The target is a lipocalin-like domain-containing protein from Dyadobacter.

Target sequence: MTMKRSITTIFRNACMVGALFMFCSITSCGKSEVDPETDDTEQTGTFKIDGVEYKGKTSVQTFTNGNYSILCENDSPYKFIQITFHSKAEAEKGGTFKAEDYKMDIPSGSANVGIDGNTYNPDGNSVIIVSGKKITLSTLKLNQTGGGTKTATIQSAAISF

Starting minibinder: MTFEQALERFLERLKFEFDRFMVSVEDAAKENGGVTLEEILGSPDFAEFMKSVRQLTEEFLAQ

Predicted starting complex, target first:
């Protein structure tokens, strides 16, 4: 079946239902064998979104395409910030990164920031700074992608990984 | 983590990973004038999404 834009919406709904069904099947059959991402040292971060301060543990993931993602999660209420870089090597080397529009493959020299289950594009020319495996950023406005109307402002973040 | 916190985390993380996967499908369809279901289900991006579902489920169950 060839997917077009309108058919993609139907496929999106079917895949979400399928993912929930898979969750139920895994729960019924017990735990699947999945290796969690391992970090030998606990890392943490703080972040402020729409005037609310959050803090939590940091975790990392390398995606199949090589993009490297750092996630910091506040438990109660649940909130996260996730910063995705082109590669692990680039993130660890550090420097100044352009705040990049949401896309599957983040180009070299750029990073994208997410804050919830939606995807966002940055507004303006903010940068993300990494030094000594610590991400810092200041005021970054976010607009929801895909014709969505949500907006948010990150006032600051300081996240060690 | 309470049950409610764990469920919120599971749903928020799942929604993000699903939207990330769907961006890859939409991009492929746009660039190629369409994409078949077989191409999607056999893709590395779909395999990564399914791995994410399993990982999120395991994390939820560990609560």
């Amino acid at each position: 079946m060839t997917m077009k834009r309108s058919i993609t919406t139907i496929f999106r709904n079917a895949c979400m239902v399928g993912a929930l069904f898979m969750f139920c099947s895994i729960t019924s059959c017990g735990k699947s064998e999945v290796d969690p991402e391992t970090d030998d040292t606990e890392q943490t971060g703080t972040f402020k979104i729409d005037g609310v301060e959050y803090k939590g543990k940091t975790s990392v993931q390398t995606f199949t395409n090589g993009n490297y993602s750092i996630l910091c999660e506040n438990d109660s209420p649940y909130k996260f910030i996730q910063i995705t870089f082109h590669s692990k090597a680039e993130a660890e080397k550090g420097g100044t990164f352009k705040a990049e529009d949401y896309k599957m493959d983040i180009p070299s020299g750029s990073a994208n920031v997410g804050i919830d289950g939606n995807t966002y594009n940055p507004d303006g020319n903010s940068v993300i700074i990494v030094s000594g495996k610590k991400i810092t950023l200041s005021t970054l406005k976010l607009n929801q992608t895909g014709g969505g109307t949500k907006t948010a402002t990150i006032q600051s973040a300081a996240i060690s990984f | 983590m309470t049950f409610e916190q764990a469920l919120e985390r599971f749903l928020e993380r799942l929604k993000f990973e699903f939207d990330r996967f769907m961006v890859s499908v939409e991009d492929a369809a746009k660039e190629n004038g369409g994409v078949t279901l077989e191409e999607i289900l056999g893709s590395p991006d779909f395999a990564e999404f399914m791995k994410s579902v399993r990982q999120l489920t395991e994390e939820f169950l560990a609560q």

Every structure and outcome here is a computed prediction, and none rests on a binding measurement.

## Mutant 1: F16S

F16S, in the binder's first helix, is predicted to bind worse than the starting design. Phe16 lies against the target's Phe80, Gln82 and Gly117, a surface that serine is probably too small to cover. The mutant has no reliable placement on the target.

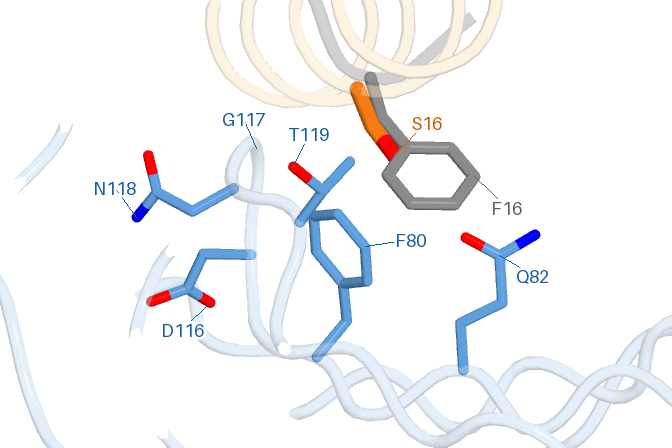
F16S near target Phe80, Gln82 and Gly117, with the old side chain gray, the new one orange and target residues blue. Only one of the repeated predictions is pictured each time, with dashes for its possible hydrogen bonds; the text follows the consensus of the predictions, so the two can differ.

## Mutant 2: K15L, E48S, V53I, R54I

Together, K15L, E48S, V53I and R54I are predicted to bind far worse. In the parent, Lys15 hydrogen-bonds to target Asn118 and Glu48 to the backbone of target Thr64, while Val53 and, faintly, Arg54 touch target Met22. Losing polar partners may matter, but the mutant's position is uncertain and no mutation can be singled out.

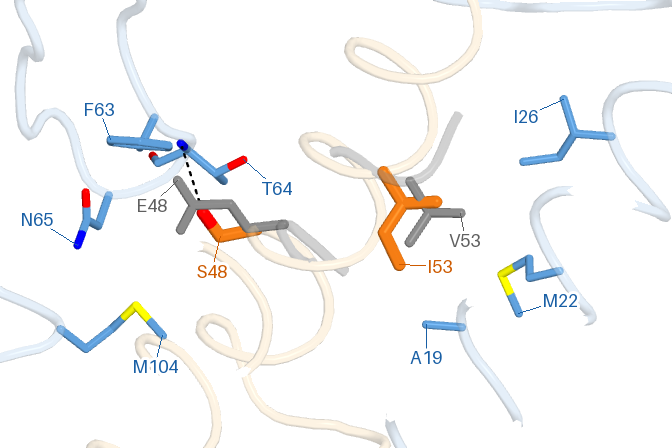
E48S and V53I near target Met22, Phe63 and Thr64.

## Mutant 3: K51F

With K51F, in the third helix, predicted binding improves. Lys51 has no lasting partner, whereas phenylalanine rests against target Val34, plausibly burying more nonpolar surface. This mutant becomes the parent.

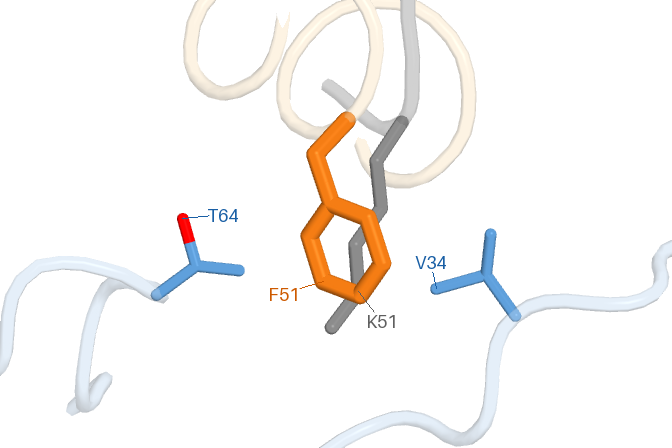
K51F beside target Val34 and Thr64.

## Mutant 4: F10Y

F10Y is predicted to bind worse. The binder's Phe10 meets target Phe23, but tyrosine loses that contact, and binder Phe49 also leaves target Ala19. The added hydroxyl may fit poorly in this greasy patch.

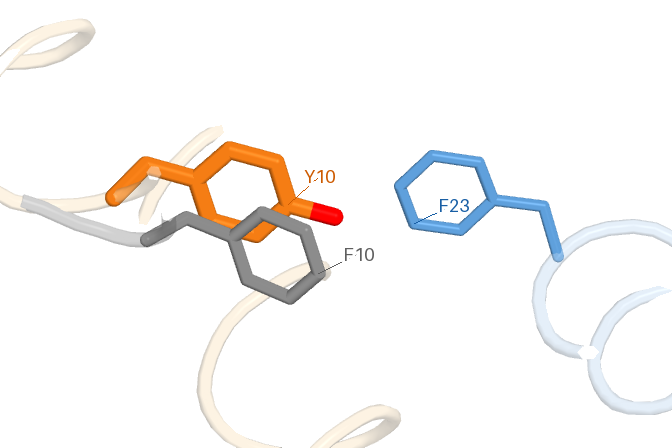
F10Y beside target Phe23.

## Mutant 5: V35L

V35L leaves predicted binding about the same, so the parent stays. Val35, in a binder loop, makes a backbone hydrogen bond with target Met3; leucine only grazes target Met1 and Thr2. That bond apparently contributes little.

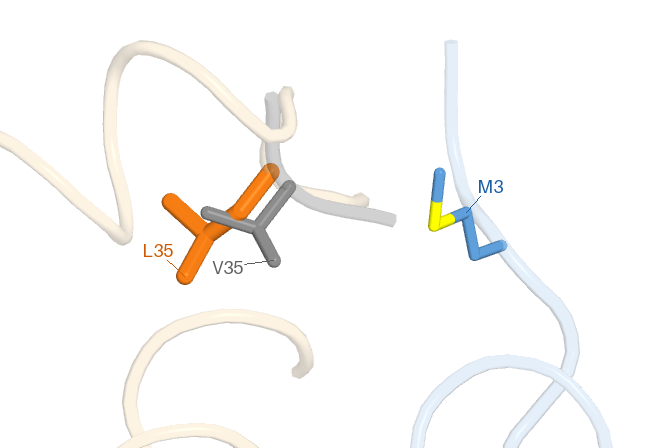
V35L beside target Met3.

## Mutant 6: R9Y

The R9Y mutant is predicted to bind far worse. Arg9, in the first helix, leans on target Tyr78 and forms a salt bridge with target Glu73. Tyrosine cannot supply that positive charge, which may be why no dependable binding arrangement emerges.

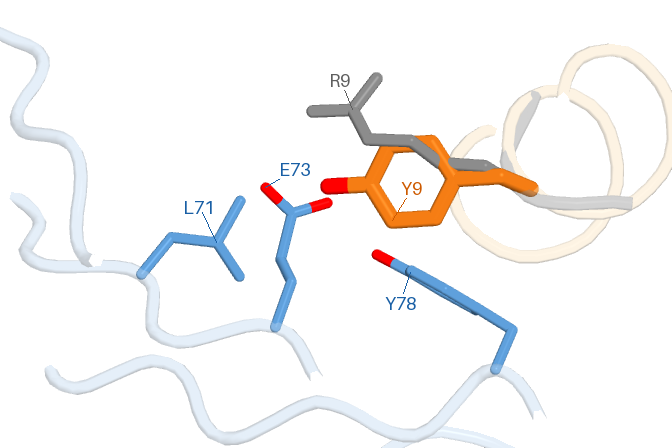
R9Y, laid onto the parent's pose, near target Leu71, Glu73 and Tyr78.

## Mutant 7: F21Y, G34H, I40V, L61F

Combining F21Y, G34H, I40V and L61F worsens predicted binding. Tyr21 gives up phenylalanine's contact with target Phe11, although Val40 still reaches it, and His34 loses glycine's faint touch on the target's N-terminus. Phe61 adds target Phe23 to its Thr27 contact. The losses may outweigh that gain, but the effects cannot be separated.

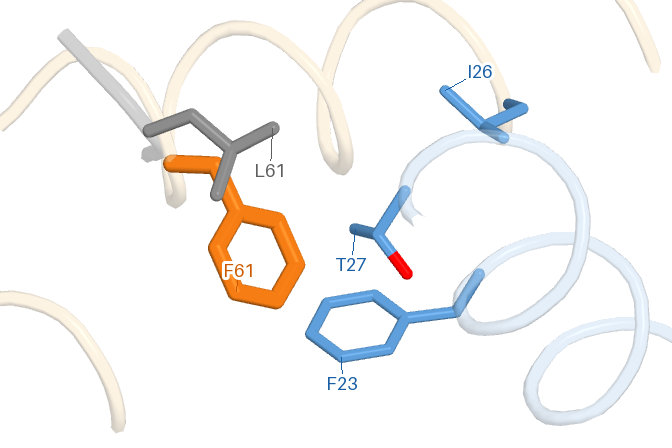
L61F near target Phe23, Ile26 and Thr27.

## Mutant 8: E12R

E12R is predicted to bind better and becomes the parent. The binder's Glu12 sits close to another negative charge, target Asp116. Arginine forms a salt bridge there, keeps touching target Tyr78, and trades a hydrogen bond to the target's Gly117 backbone for one to Tyr78's. Relieving the close repulsion probably helps.

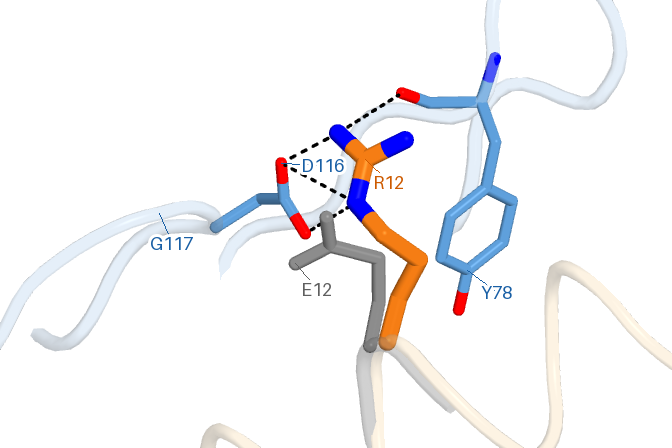
E12R near target Tyr78, Asp116 and Gly117.

## Mutant 9: R12K

For R12K, predicted binding is essentially unchanged, and arginine stays. Lysine preserves both interactions with target Tyr78 but lacks the bridge to target Asp116, suggesting that the bridge itself is dispensable.

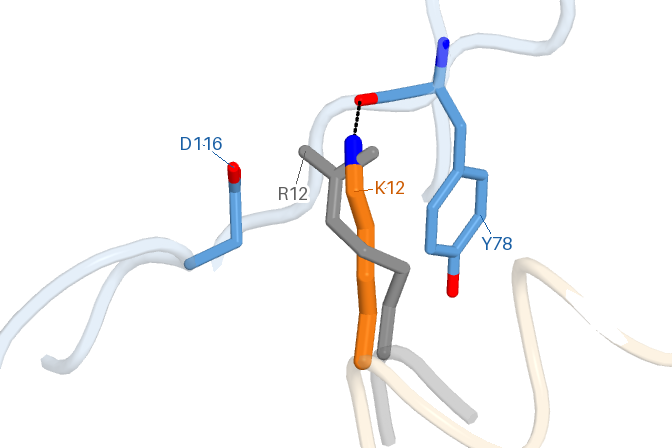
R12K near target Tyr78 and Asp116.

## Mutant 10: D19S

D19S is predicted to bind far worse. The binder's Asp19 pairs with the target's Arg12 and rests on its Thr119, whereas serine merely brushes target Gly117 and Thr119. Neighboring contacts rearrange, bringing binder Lys15 near the similarly charged target Lys150. In this parent, serine seems to offer nothing to replace the salt bridge.

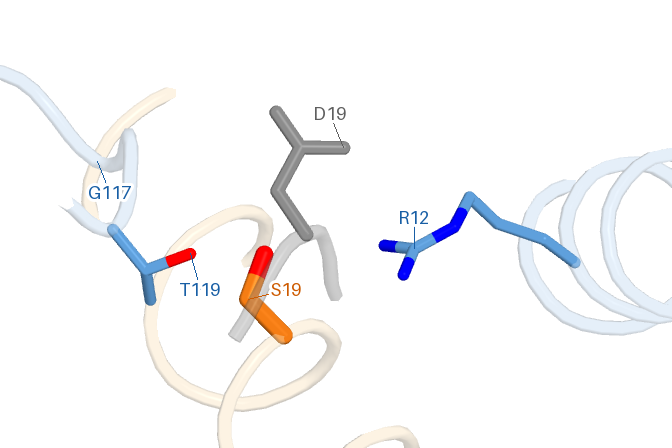
D19S near target Arg12, Gly117 and Thr119.

## Mutant 11: E59R

Predicted binding is better with E59R, which is carried forward. Glu59, in the third helix, has no regular partner, but arginine bridges to target Glu73. Binder Arg20 and Phe21 also gain contacts with target Met104, so the benefit may extend beyond the new charge pair.

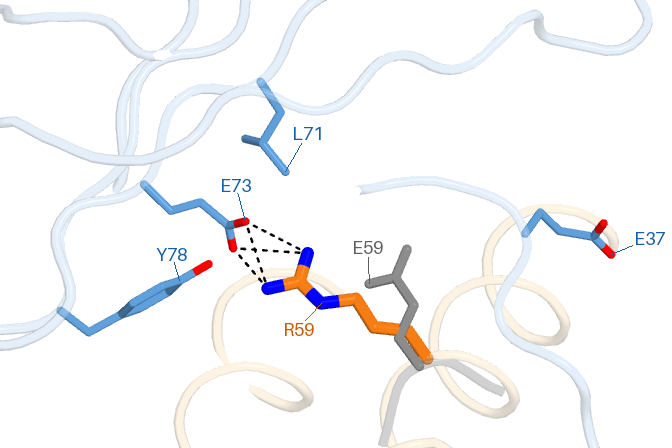
E59R near target Glu37, Leu71, Glu73 and Tyr78.

## Mutant 12: F16S

Made in the current parent, F16S is predicted to bind worse. Phe16 now touches target Phe80, Gln82, Tyr102, Gly114 and Ile115. Serine retains only the Phe80 contact and a backbone hydrogen bond to Tyr102, again suggesting that this site needs bulk.

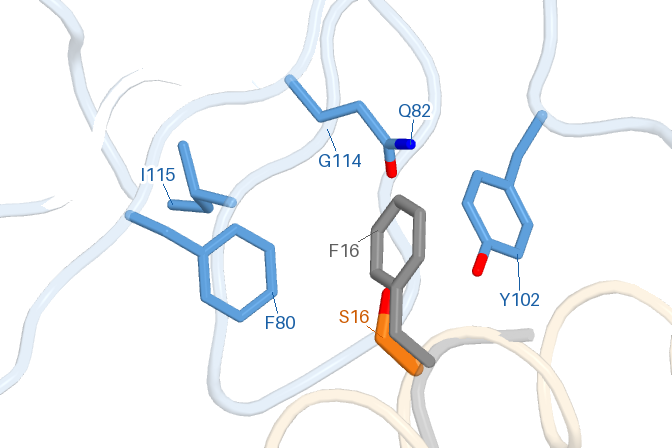
F16S among target Phe80, Gln82, Tyr102, Gly114 and Ile115.

## Mutant 13: R12D, E17Y, D19S, E58K

The combination of R12D, E17Y, D19S and E58K is predicted to bind better and becomes the parent. Asp12 keeps touching target Tyr78 but loses the bridge to target Asp116. Tyr17 settles against target Phe63, which glutamate scarcely reached, and Lys58 gains a salt bridge to target Asp35.

The binder also shifts, and Ser19, lacking aspartate's bridge to target Arg12, now hydrogen-bonds to both the backbone and side chain of target Thr119. D19S alone was very costly, so its value appears to depend on its surroundings. No single mutation can claim the gain.

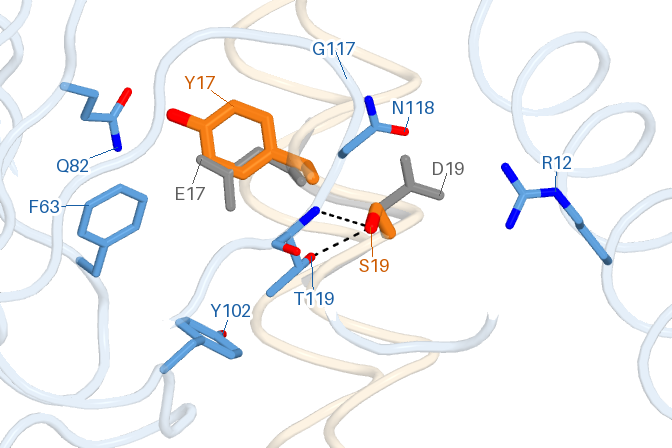
D19S and E17Y near target Arg12, Phe63, Asn118 and Thr119.

## Mutant 14: T36K, I40N, F51N, V53M

A mutant carrying T36K, I40N, F51N and V53M is predicted to bind worse. Position 36 stays clear of the target, while Asn40 loses target Phe11 and Met53 loses target Ala19. Phe51 now nestles among target Pro36, Gln61, Phe63 and Thr64, but asparagine only skims Val34 and Thr64. The combined loss of nonpolar packing is a likely cause.

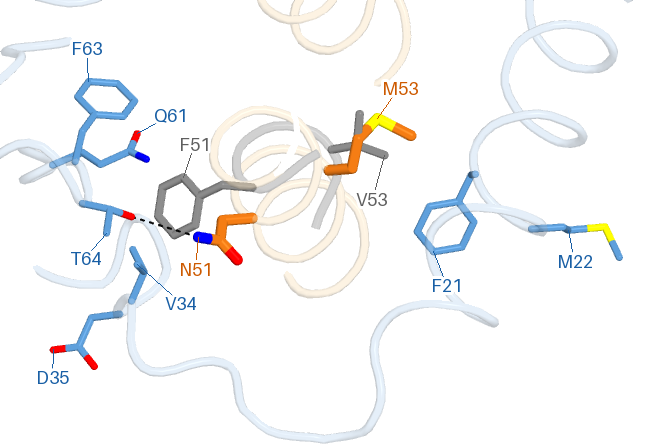
F51N and V53M near target Met22, Val34, Phe63 and Thr64.

## Mutant 15: F16I

With F16I, the design is predicted to bind far worse. The parent's Phe16 covers target Phe80, Gln82, Gly114 and Asp116, while the mutant cannot be placed with confidence. Hydrophobicity alone seems insufficient, as branched isoleucine lacks the ring's flat shape.

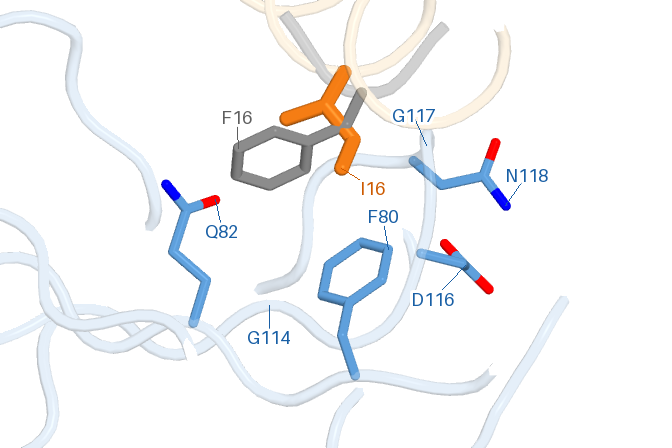
F16I near target Phe80, Gln82, Gly114 and Asp116.

## Mutant 16: F16Y

F16Y is predicted to bind worse. Tyrosine touches the same target residues as phenylalanine, but the binder shifts and its Ser19 loses the hydrogen bonds to target Thr119. Accommodating the hydroxyl may pull the helix out of alignment.

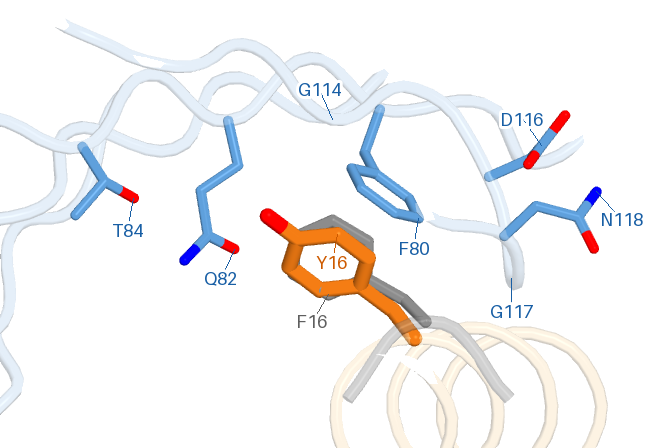
F16Y near target Phe80, Gln82, Thr84, Gly114 and Asp116.

## Mutant 17: F18R, M50R, R54K, T57Q

Predicted binding worsens with F18R, M50R, R54K and T57Q. Phe18 spans target Arg12, Cys15 and Met16, of which arginine keeps only Cys15. Arg50 loses target Met22, Gln57 leaves target Phe23 and Ile26, and Lys54 drops the bridge to target Asp35. Long polar side chains probably suit the target's hydrophobic helix poorly, though the blame cannot be divided.

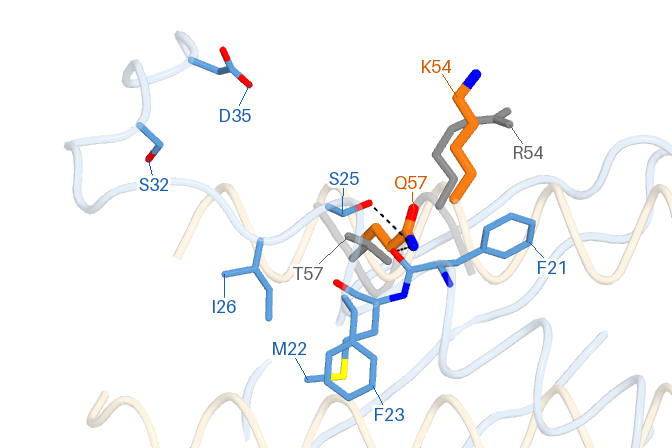
T57Q and R54K near target Met22, Phe23, Ile26 and Asp35.

## Mutant 18: Y17N, R20F, V23Q, F60Y

Y17N, R20F, V23Q and F60Y together are predicted to bind far worse. Asn17 loses target Phe63. Phe20 spreads over target Tyr102 through Met104 but forfeits arginine's hydrogen bonds to target Asn112 and Thr119. Gln23 still touches target Tyr102 and adds hydrogen bonds, while Tyr60 swaps target Phe23 for Glu73. Binder Ser19 also loses backbone bonds with target Thr119. The new contacts apparently fail to compensate, although no mutation is tested alone.

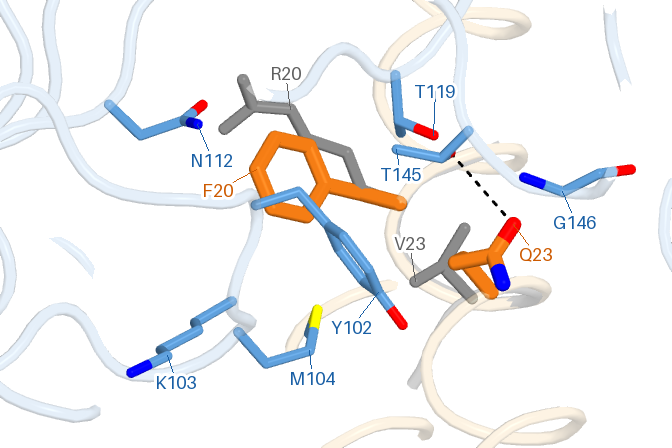
R20F and V23Q near target Tyr102, Met104, Asn112, Thr119 and Thr145.

## What the target wants

The best design is mutant 13, predicted to bind far better than the start. It carries E12D, E17Y, D19S, K51F, E58K and E59R.

Final sequence: MTFEQALERFLDRLKFYFSRFMVSVEDAAKENGGVTLEEILGSPDFAEFMFSVRQLTKRFLAQ

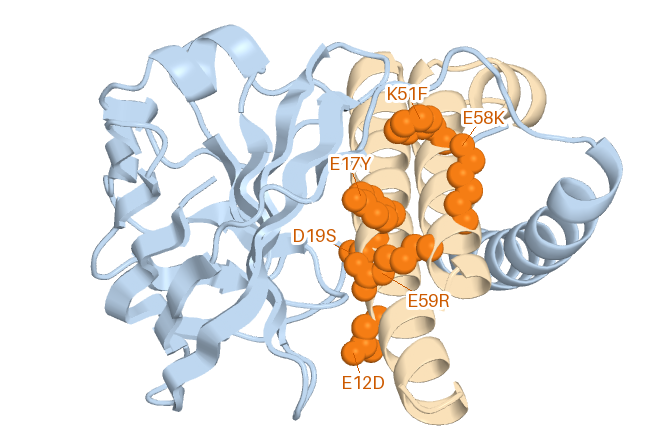
The final complex, with the target pale blue, the binder pale orange and side chains that differ from the start as orange spheres.

The predictions favor phenylalanine at binder position 16, against target Phe80 and Gln82; serine, isoleucine and tyrosine all do worse. They also favor Phe51, which finishes beside target Phe63, as does binder Tyr17. Facing the target's hydrophobic helix, keep Phe10 and, on evidence from combined mutations, the nonpolar Phe18, Phe21, Ile40, Met50 and Val53.

Positive side chains suit the target's acidic patches. Binder Arg9 and Arg59 have support from single mutations and finally pair with target Asp75 and Glu73, while binder Arg54 and Lys58 meet target Asp35. Position 12 keeps touching target Tyr78 and seems not to need a salt bridge. Position 19 appears to need a polar partner, either target Arg12 for aspartate or target Thr119 for serine, with binder Arg20 adding hydrogen bonds alongside.

The predictions argue against adding polar groups to the nonpolar contacts, crowding like charges, and removing a salt bridge like Asp19's with nothing to replace it.